A protein surface that mixes charged side chains with aromatic and aliphatic ones poses a double problem for a binder, which must cover the nonpolar groups without stripping water from charges it cannot pair. The acylphosphatase of Thermoanaerobacterium sp. RBIITD presents such a surface, largely helical, and the binder considered here is a nanobody. All structures and binding outcomes described below come from computation rather than measurement.

The target sequence is: MMCVLAIININGIVKIEKKMCIRKGCIPTMKKMVHLKLTGYVQGVGLRYSVYRMACNLNITGYAKNLYDGSVEIVAEGDEENIKELIYYIKNGLRWAQVDNVEEKWEDYKGEYSNFDIR

The starting nanobody, numbered sequentially rather than by an antibody scheme, is: QVQLVESGGGVVQPGRSLRLSCAASGSISRLISSGWYRQAPGKQRELVASIWIAVGITNYADSVKGRFTISRDNSKNTMYLQMNSLKPEDTAVYYCYAVYMRYASGPKFPEEKYWGQGTQVTVSS

In the starting model, the binder's CDR1 meets target N82, E85 and Y88, while CDR2 lays W52 against target Y88, Y89, N92 and G93 and also reaches R53, M54 and N57. CDR3 covers target E81, K84, E85 and Y88. Each round makes one substitution in the incumbent, the best design so far, and is judged against it.

Under S29→P in CDR1, the predicted affinity does not appreciably move. Serine only grazes target I22, and proline is equally marginal against R23. The position appears too peripheral for the exchange to matter, and the starting design remains the incumbent.

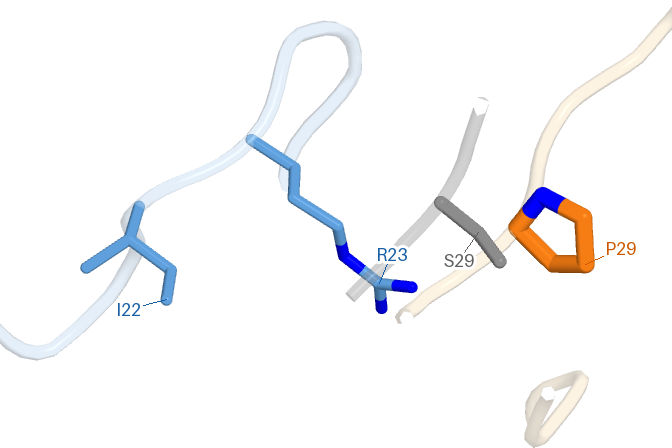
S29→P near target I22 and R23, with the old side chain in gray, the new one in orange and target residues in blue. Only one of the repeated predictions is pictured each time, with dashes for its possible hydrogen bonds; the description keeps to bonds found in a majority of the models.

The likely effect of Y103→F in CDR3 is that binding gets neither stronger nor weaker. Tyrosine lies against target M20, I22, I27 and E81; phenylalanine keeps I27 and E81 and exchanges the others for P28 and T29. The hydroxyl seems dispensable, but its removal brings no advantage and is not adopted.

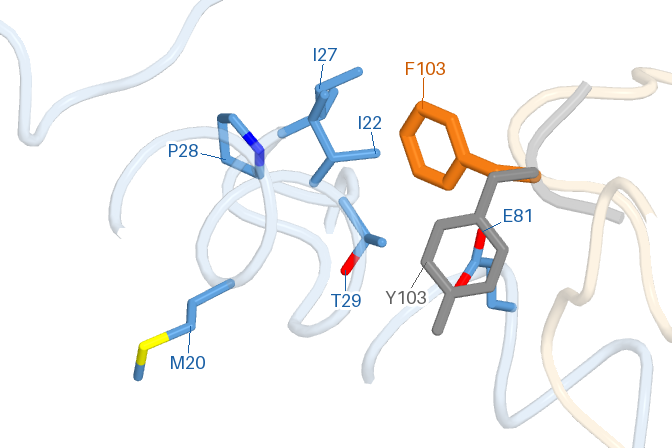
Y103→F with target M20, I22, I27, P28, T29 and E81.

Given Y103→H, the variant is expected to roughly equal the incumbent. The smaller, more polar ring leaves target M20 and I22, stays against I27 and hydrogen-bonds to E81. As the pose shifts, binder V55 gains target R53 and binder F109 loses target Y88. These gains and losses may cancel, and tyrosine is retained.

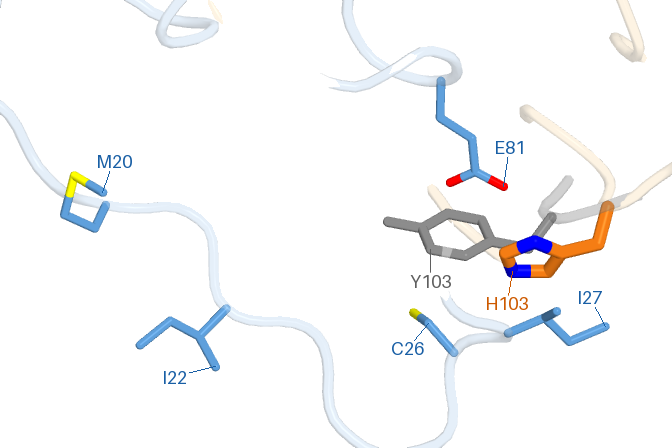
Y103→H with target M20, I22, C26, I27 and E81.

For R30→M in CDR1, predicted binding goes down. Arginine rests on target M20, donates a hydrogen bond to N82 and forms a salt bridge with E85. Methionine, long but uncharged, can reproduce neither polar interaction and lies against target R23 in an altered pose. The lost pairing probably explains the decline, and arginine stays.

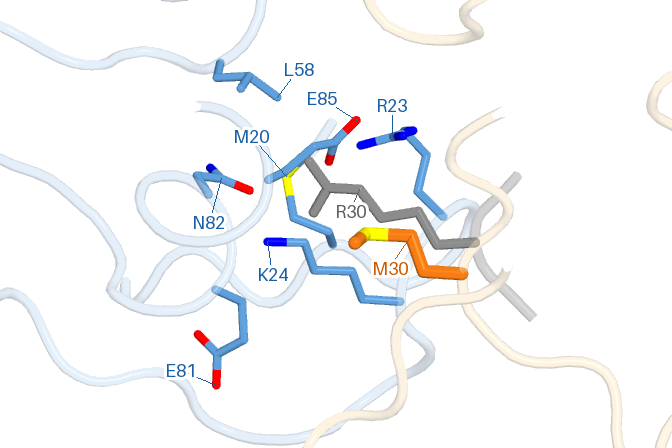
R30→M with target residues including M20, R23, N82 and E85.

With I57→V in CDR2, the binder likely ranks above the incumbent. Isoleucine packs against target R53, whereas valine, one carbon smaller, only brushes R53 and Y89. Nearby, binder V55 gains contact with target R53, although binder F109 parts from target Y88. The smaller side chain may let CDR2 settle more comfortably, but the same two secondary changes accompany Y103→H without benefit, so the contacts do not fully explain the gain. The V57 variant becomes the incumbent.

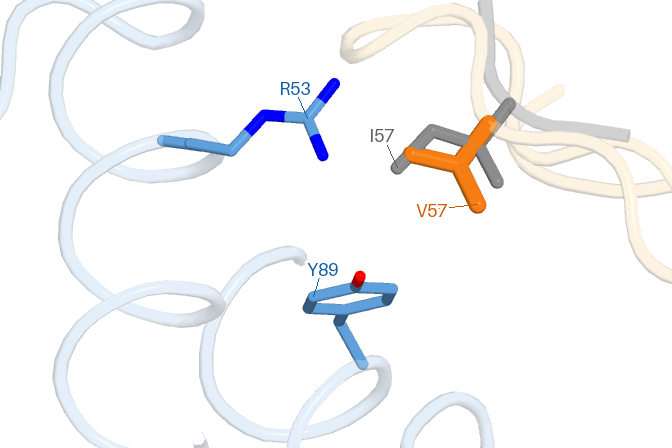
I57→V with target R53 and Y89.

Introducing V55→I into CDR2 lowers the predicted affinity. Valine sits against target R53 and M54; isoleucine keeps M54 and reaches N57 and Y89, but gives up R53. The extra carbon may fit awkwardly in this pose, although the contacts alone do not establish why. Valine is kept.

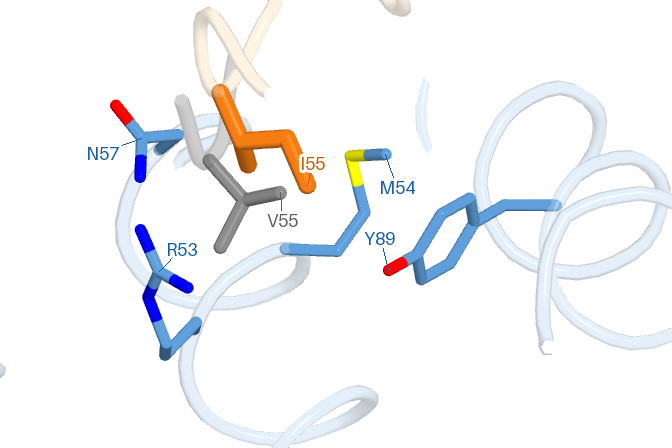
V55→I with target R53, M54, N57 and Y89.

Under E111→G in CDR3, the computed affinity moves sharply downward. Glutamate lies against target Y88, whereas the glycine variant cannot be placed reliably on the target, so its contacts are unknown. Glycine both removes the side chain and frees the backbone, and either could unsettle the loop. The incumbent stands.

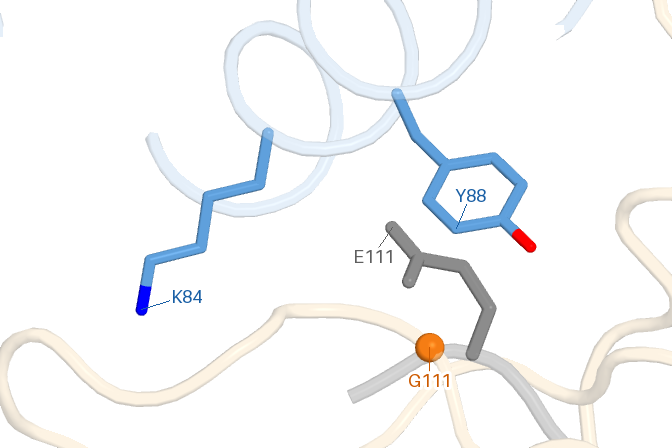
E111→G with target K84 and Y88.

The likely effect of R102→T in CDR3 is that binding stays about as strong. The pose shifts, but neither residue makes a persistent contact with the target. This suggests that arginine's charge and length contribute little here, and the substitution is not carried forward.

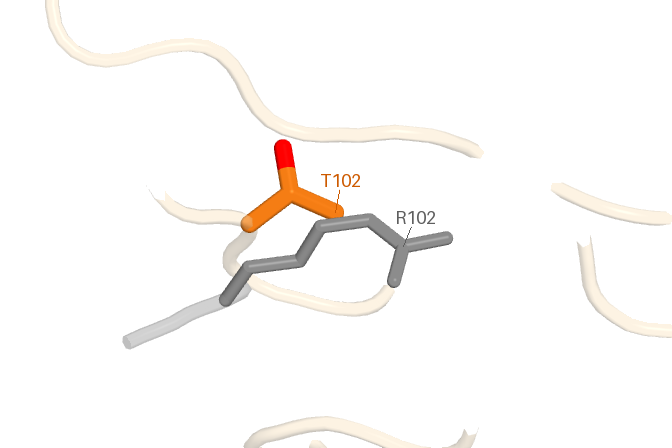
R102→T, with no target residue close enough to be drawn.

Given Y103→H, now alongside V57, the variant is expected to match the incumbent. In this background tyrosine contacts target T29 and E81, while histidine, in a shifted pose, both touches and hydrogen-bonds to E81. An exposed hydrogen bond competes with water, which may be why it again yields no net gain. Tyrosine remains.

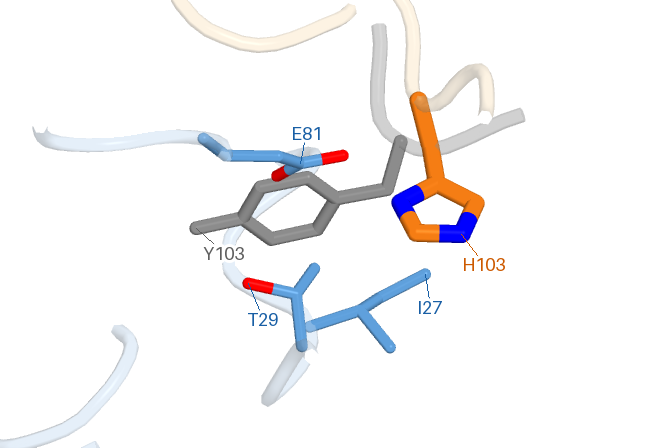
Y103→H with target I27, T29 and E81, the old binder superimposed on the new pose.

For R30→A, predicted binding goes down steeply. The hydrogen bond to target N82 and the salt bridge to E85 disappear, leaving a methyl group against K24. New backbone hydrogen bonds, from binder L31 to target R23 and from binder A104 to target K84, evidently do not compensate. As with methionine, the loss of arginine's polar interactions is the probable cause, and the incumbent is unchanged.

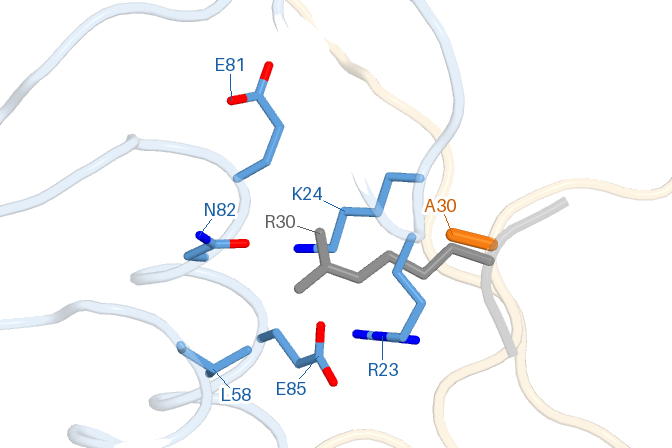
R30→A with target residues including R23, K24, N82 and E85.

With R102→Y, the binder likely ranks alongside the incumbent. Tyrosine, like arginine, finds no stable partner on the target. The pose adjusts and binder F109 comes against target E80 and E81, with no apparent benefit. Position 102 thus seems indifferent among basic, small polar and aromatic side chains, and arginine is left in place.

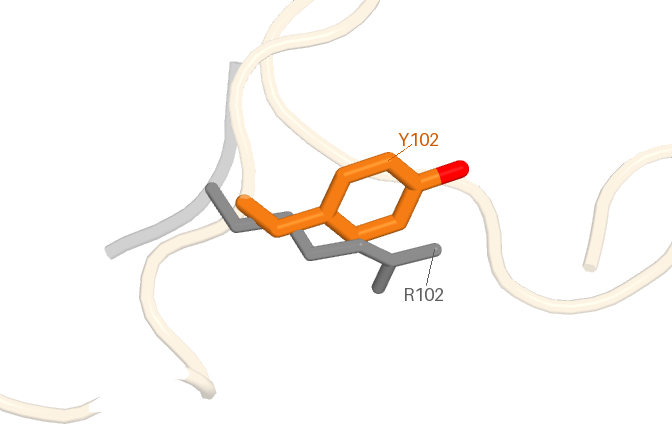
R102→Y, the old binder superimposed on the new pose, with no target residue near enough to be drawn.

Introducing E111→Y keeps the predicted affinity about level. Tyrosine preserves the packing against target Y88 and adds a hydrogen bond to the backbone of K84, while binder M101 loses its contact with that lysine. The negative charge at position 111 therefore appears unnecessary, at least when another side chain covers Y88. The round leaves the incumbent as it is.

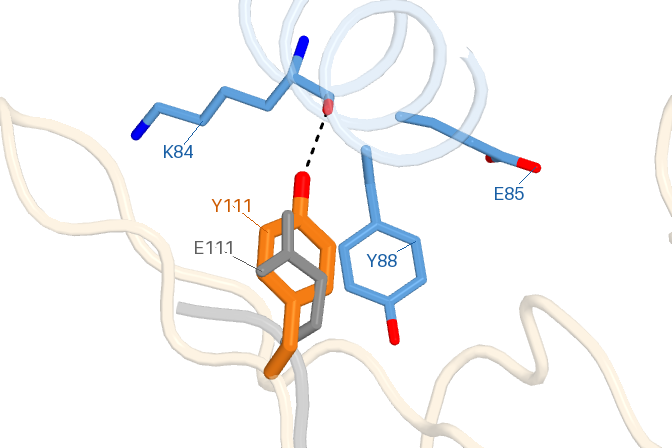
E111→Y with target K84, E85 and Y88.

Under E111→P, the modelled affinity moves upward. Proline rests on target Y88 as glutamate does, but the pose changes around it. Binder A104 gains a backbone hydrogen bond to target K84, and binder S105 and the backbone of G106 both hydrogen-bond to target E80, while binder I32 loses target Y88. Proline's ring suits an aromatic partner and restricts the backbone, so it plausibly holds CDR3 in a shape that permits these bonds. That reading also fits the large loss with flexible glycine and the neutral result with tyrosine. The variant carrying V57 and P111 becomes the incumbent.

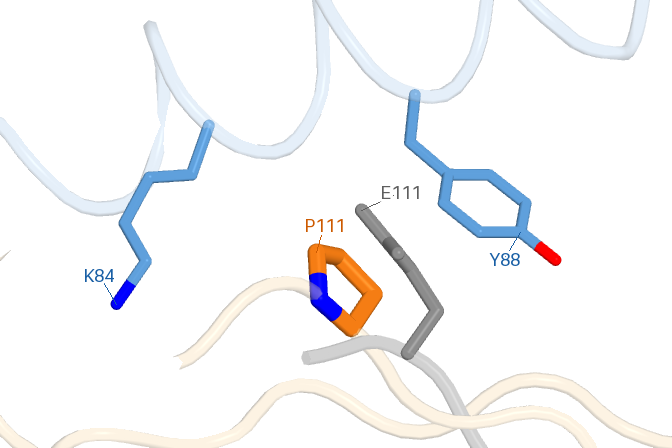
E111→P with target K84 and Y88.

The likely effect of R30→S is that binding gets weaker. In this incumbent, arginine hydrogen-bonds to the backbone of target E81 in addition to engaging N82 and E85. Serine holds no lasting contact, the pose moves, and binder Y103 separates from target I27. Polarity without reach or positive charge seems insufficient, and arginine is retained.

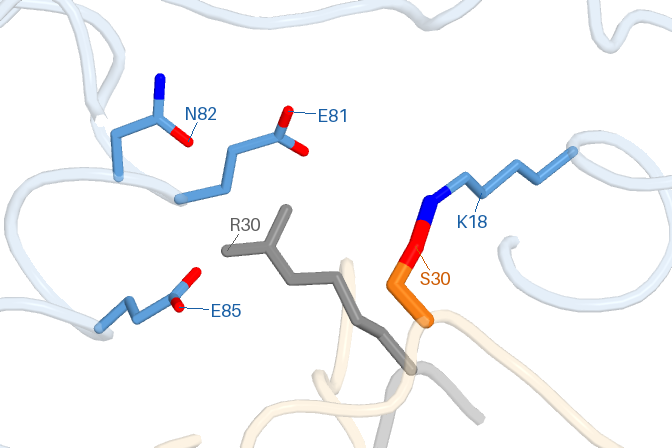
R30→S with target K18, E81, N82 and E85.

Given V55→I, now in the presence of P111, the variant is expected to bind about as well as the incumbent. Isoleucine again keeps target M54 and trades R53 for N57 and Y89, this time with a shift in pose. That movement may absorb the extra bulk, but the partners are the same as in the earlier round and do not explain the different outcome. Valine stays.

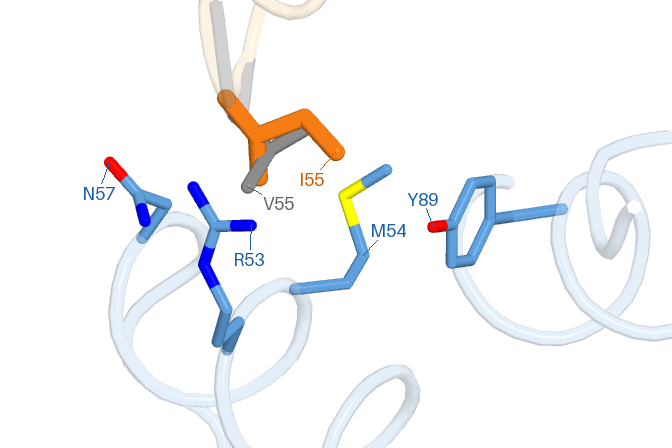
V55→I in the P111 background, with target R53, M54, N57 and Y89.

The best design overall combines I57→V and E111→P. It is predicted to bind far better than the starting nanobody, and its interface is modelled with confidence.

Its sequence is: QVQLVESGGGVVQPGRSLRLSCAASGSISRLISSGWYRQAPGKQRELVASIWIAVGVTNYADSVKGRFTISRDNSKNTMYLQMNSLKPEDTAVYYCYAVYMRYASGPKFPPEKYWGQGTQVTVSS

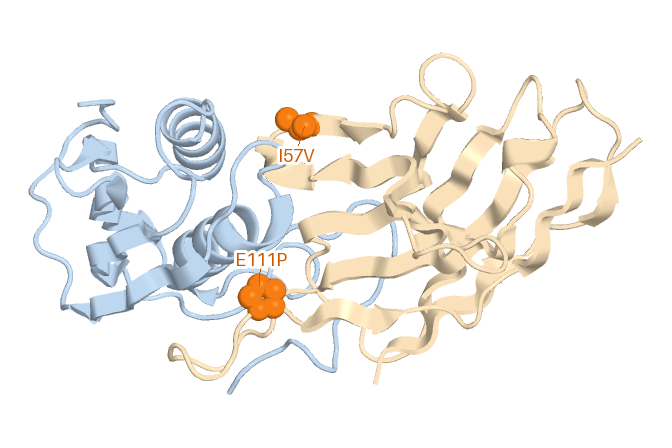
The final complex, with the target in pale blue, the binder in pale orange and the side chains that differ from the start as orange spheres.

The predictions favor a binder that pairs with the polar groups of the target helix running from E80 to G93 while covering its tyrosines. Binder position 30 calls for a long, positively charged hydrogen-bond donor, with arginine reaching target E81, N82 and E85. Position 111 calls for a side chain against target Y88, and proline is the best of those tried. With it, the backbone of binder R102, A104 and F109 bonds to target K84, and binder S105 and G106 bond to target E80. In CDR2, compact valines are preferred: valine outperforms isoleucine at position 57 and is at least as good at 55, beside target R53 and M54.

Further modelled packing comes from binder W52 against target Y88, Y89, N92 and G93, binder V99 against target Y88, and binder I32 and M101 against target E85, although no round tests these positions. Positions 29, 102 and 103 tolerate the alternatives examined without gaining from them. What the predictions disfavor is a neutral replacement for R30, glycine at 111 and, depending on the background, added bulk where CDR2 meets target R53.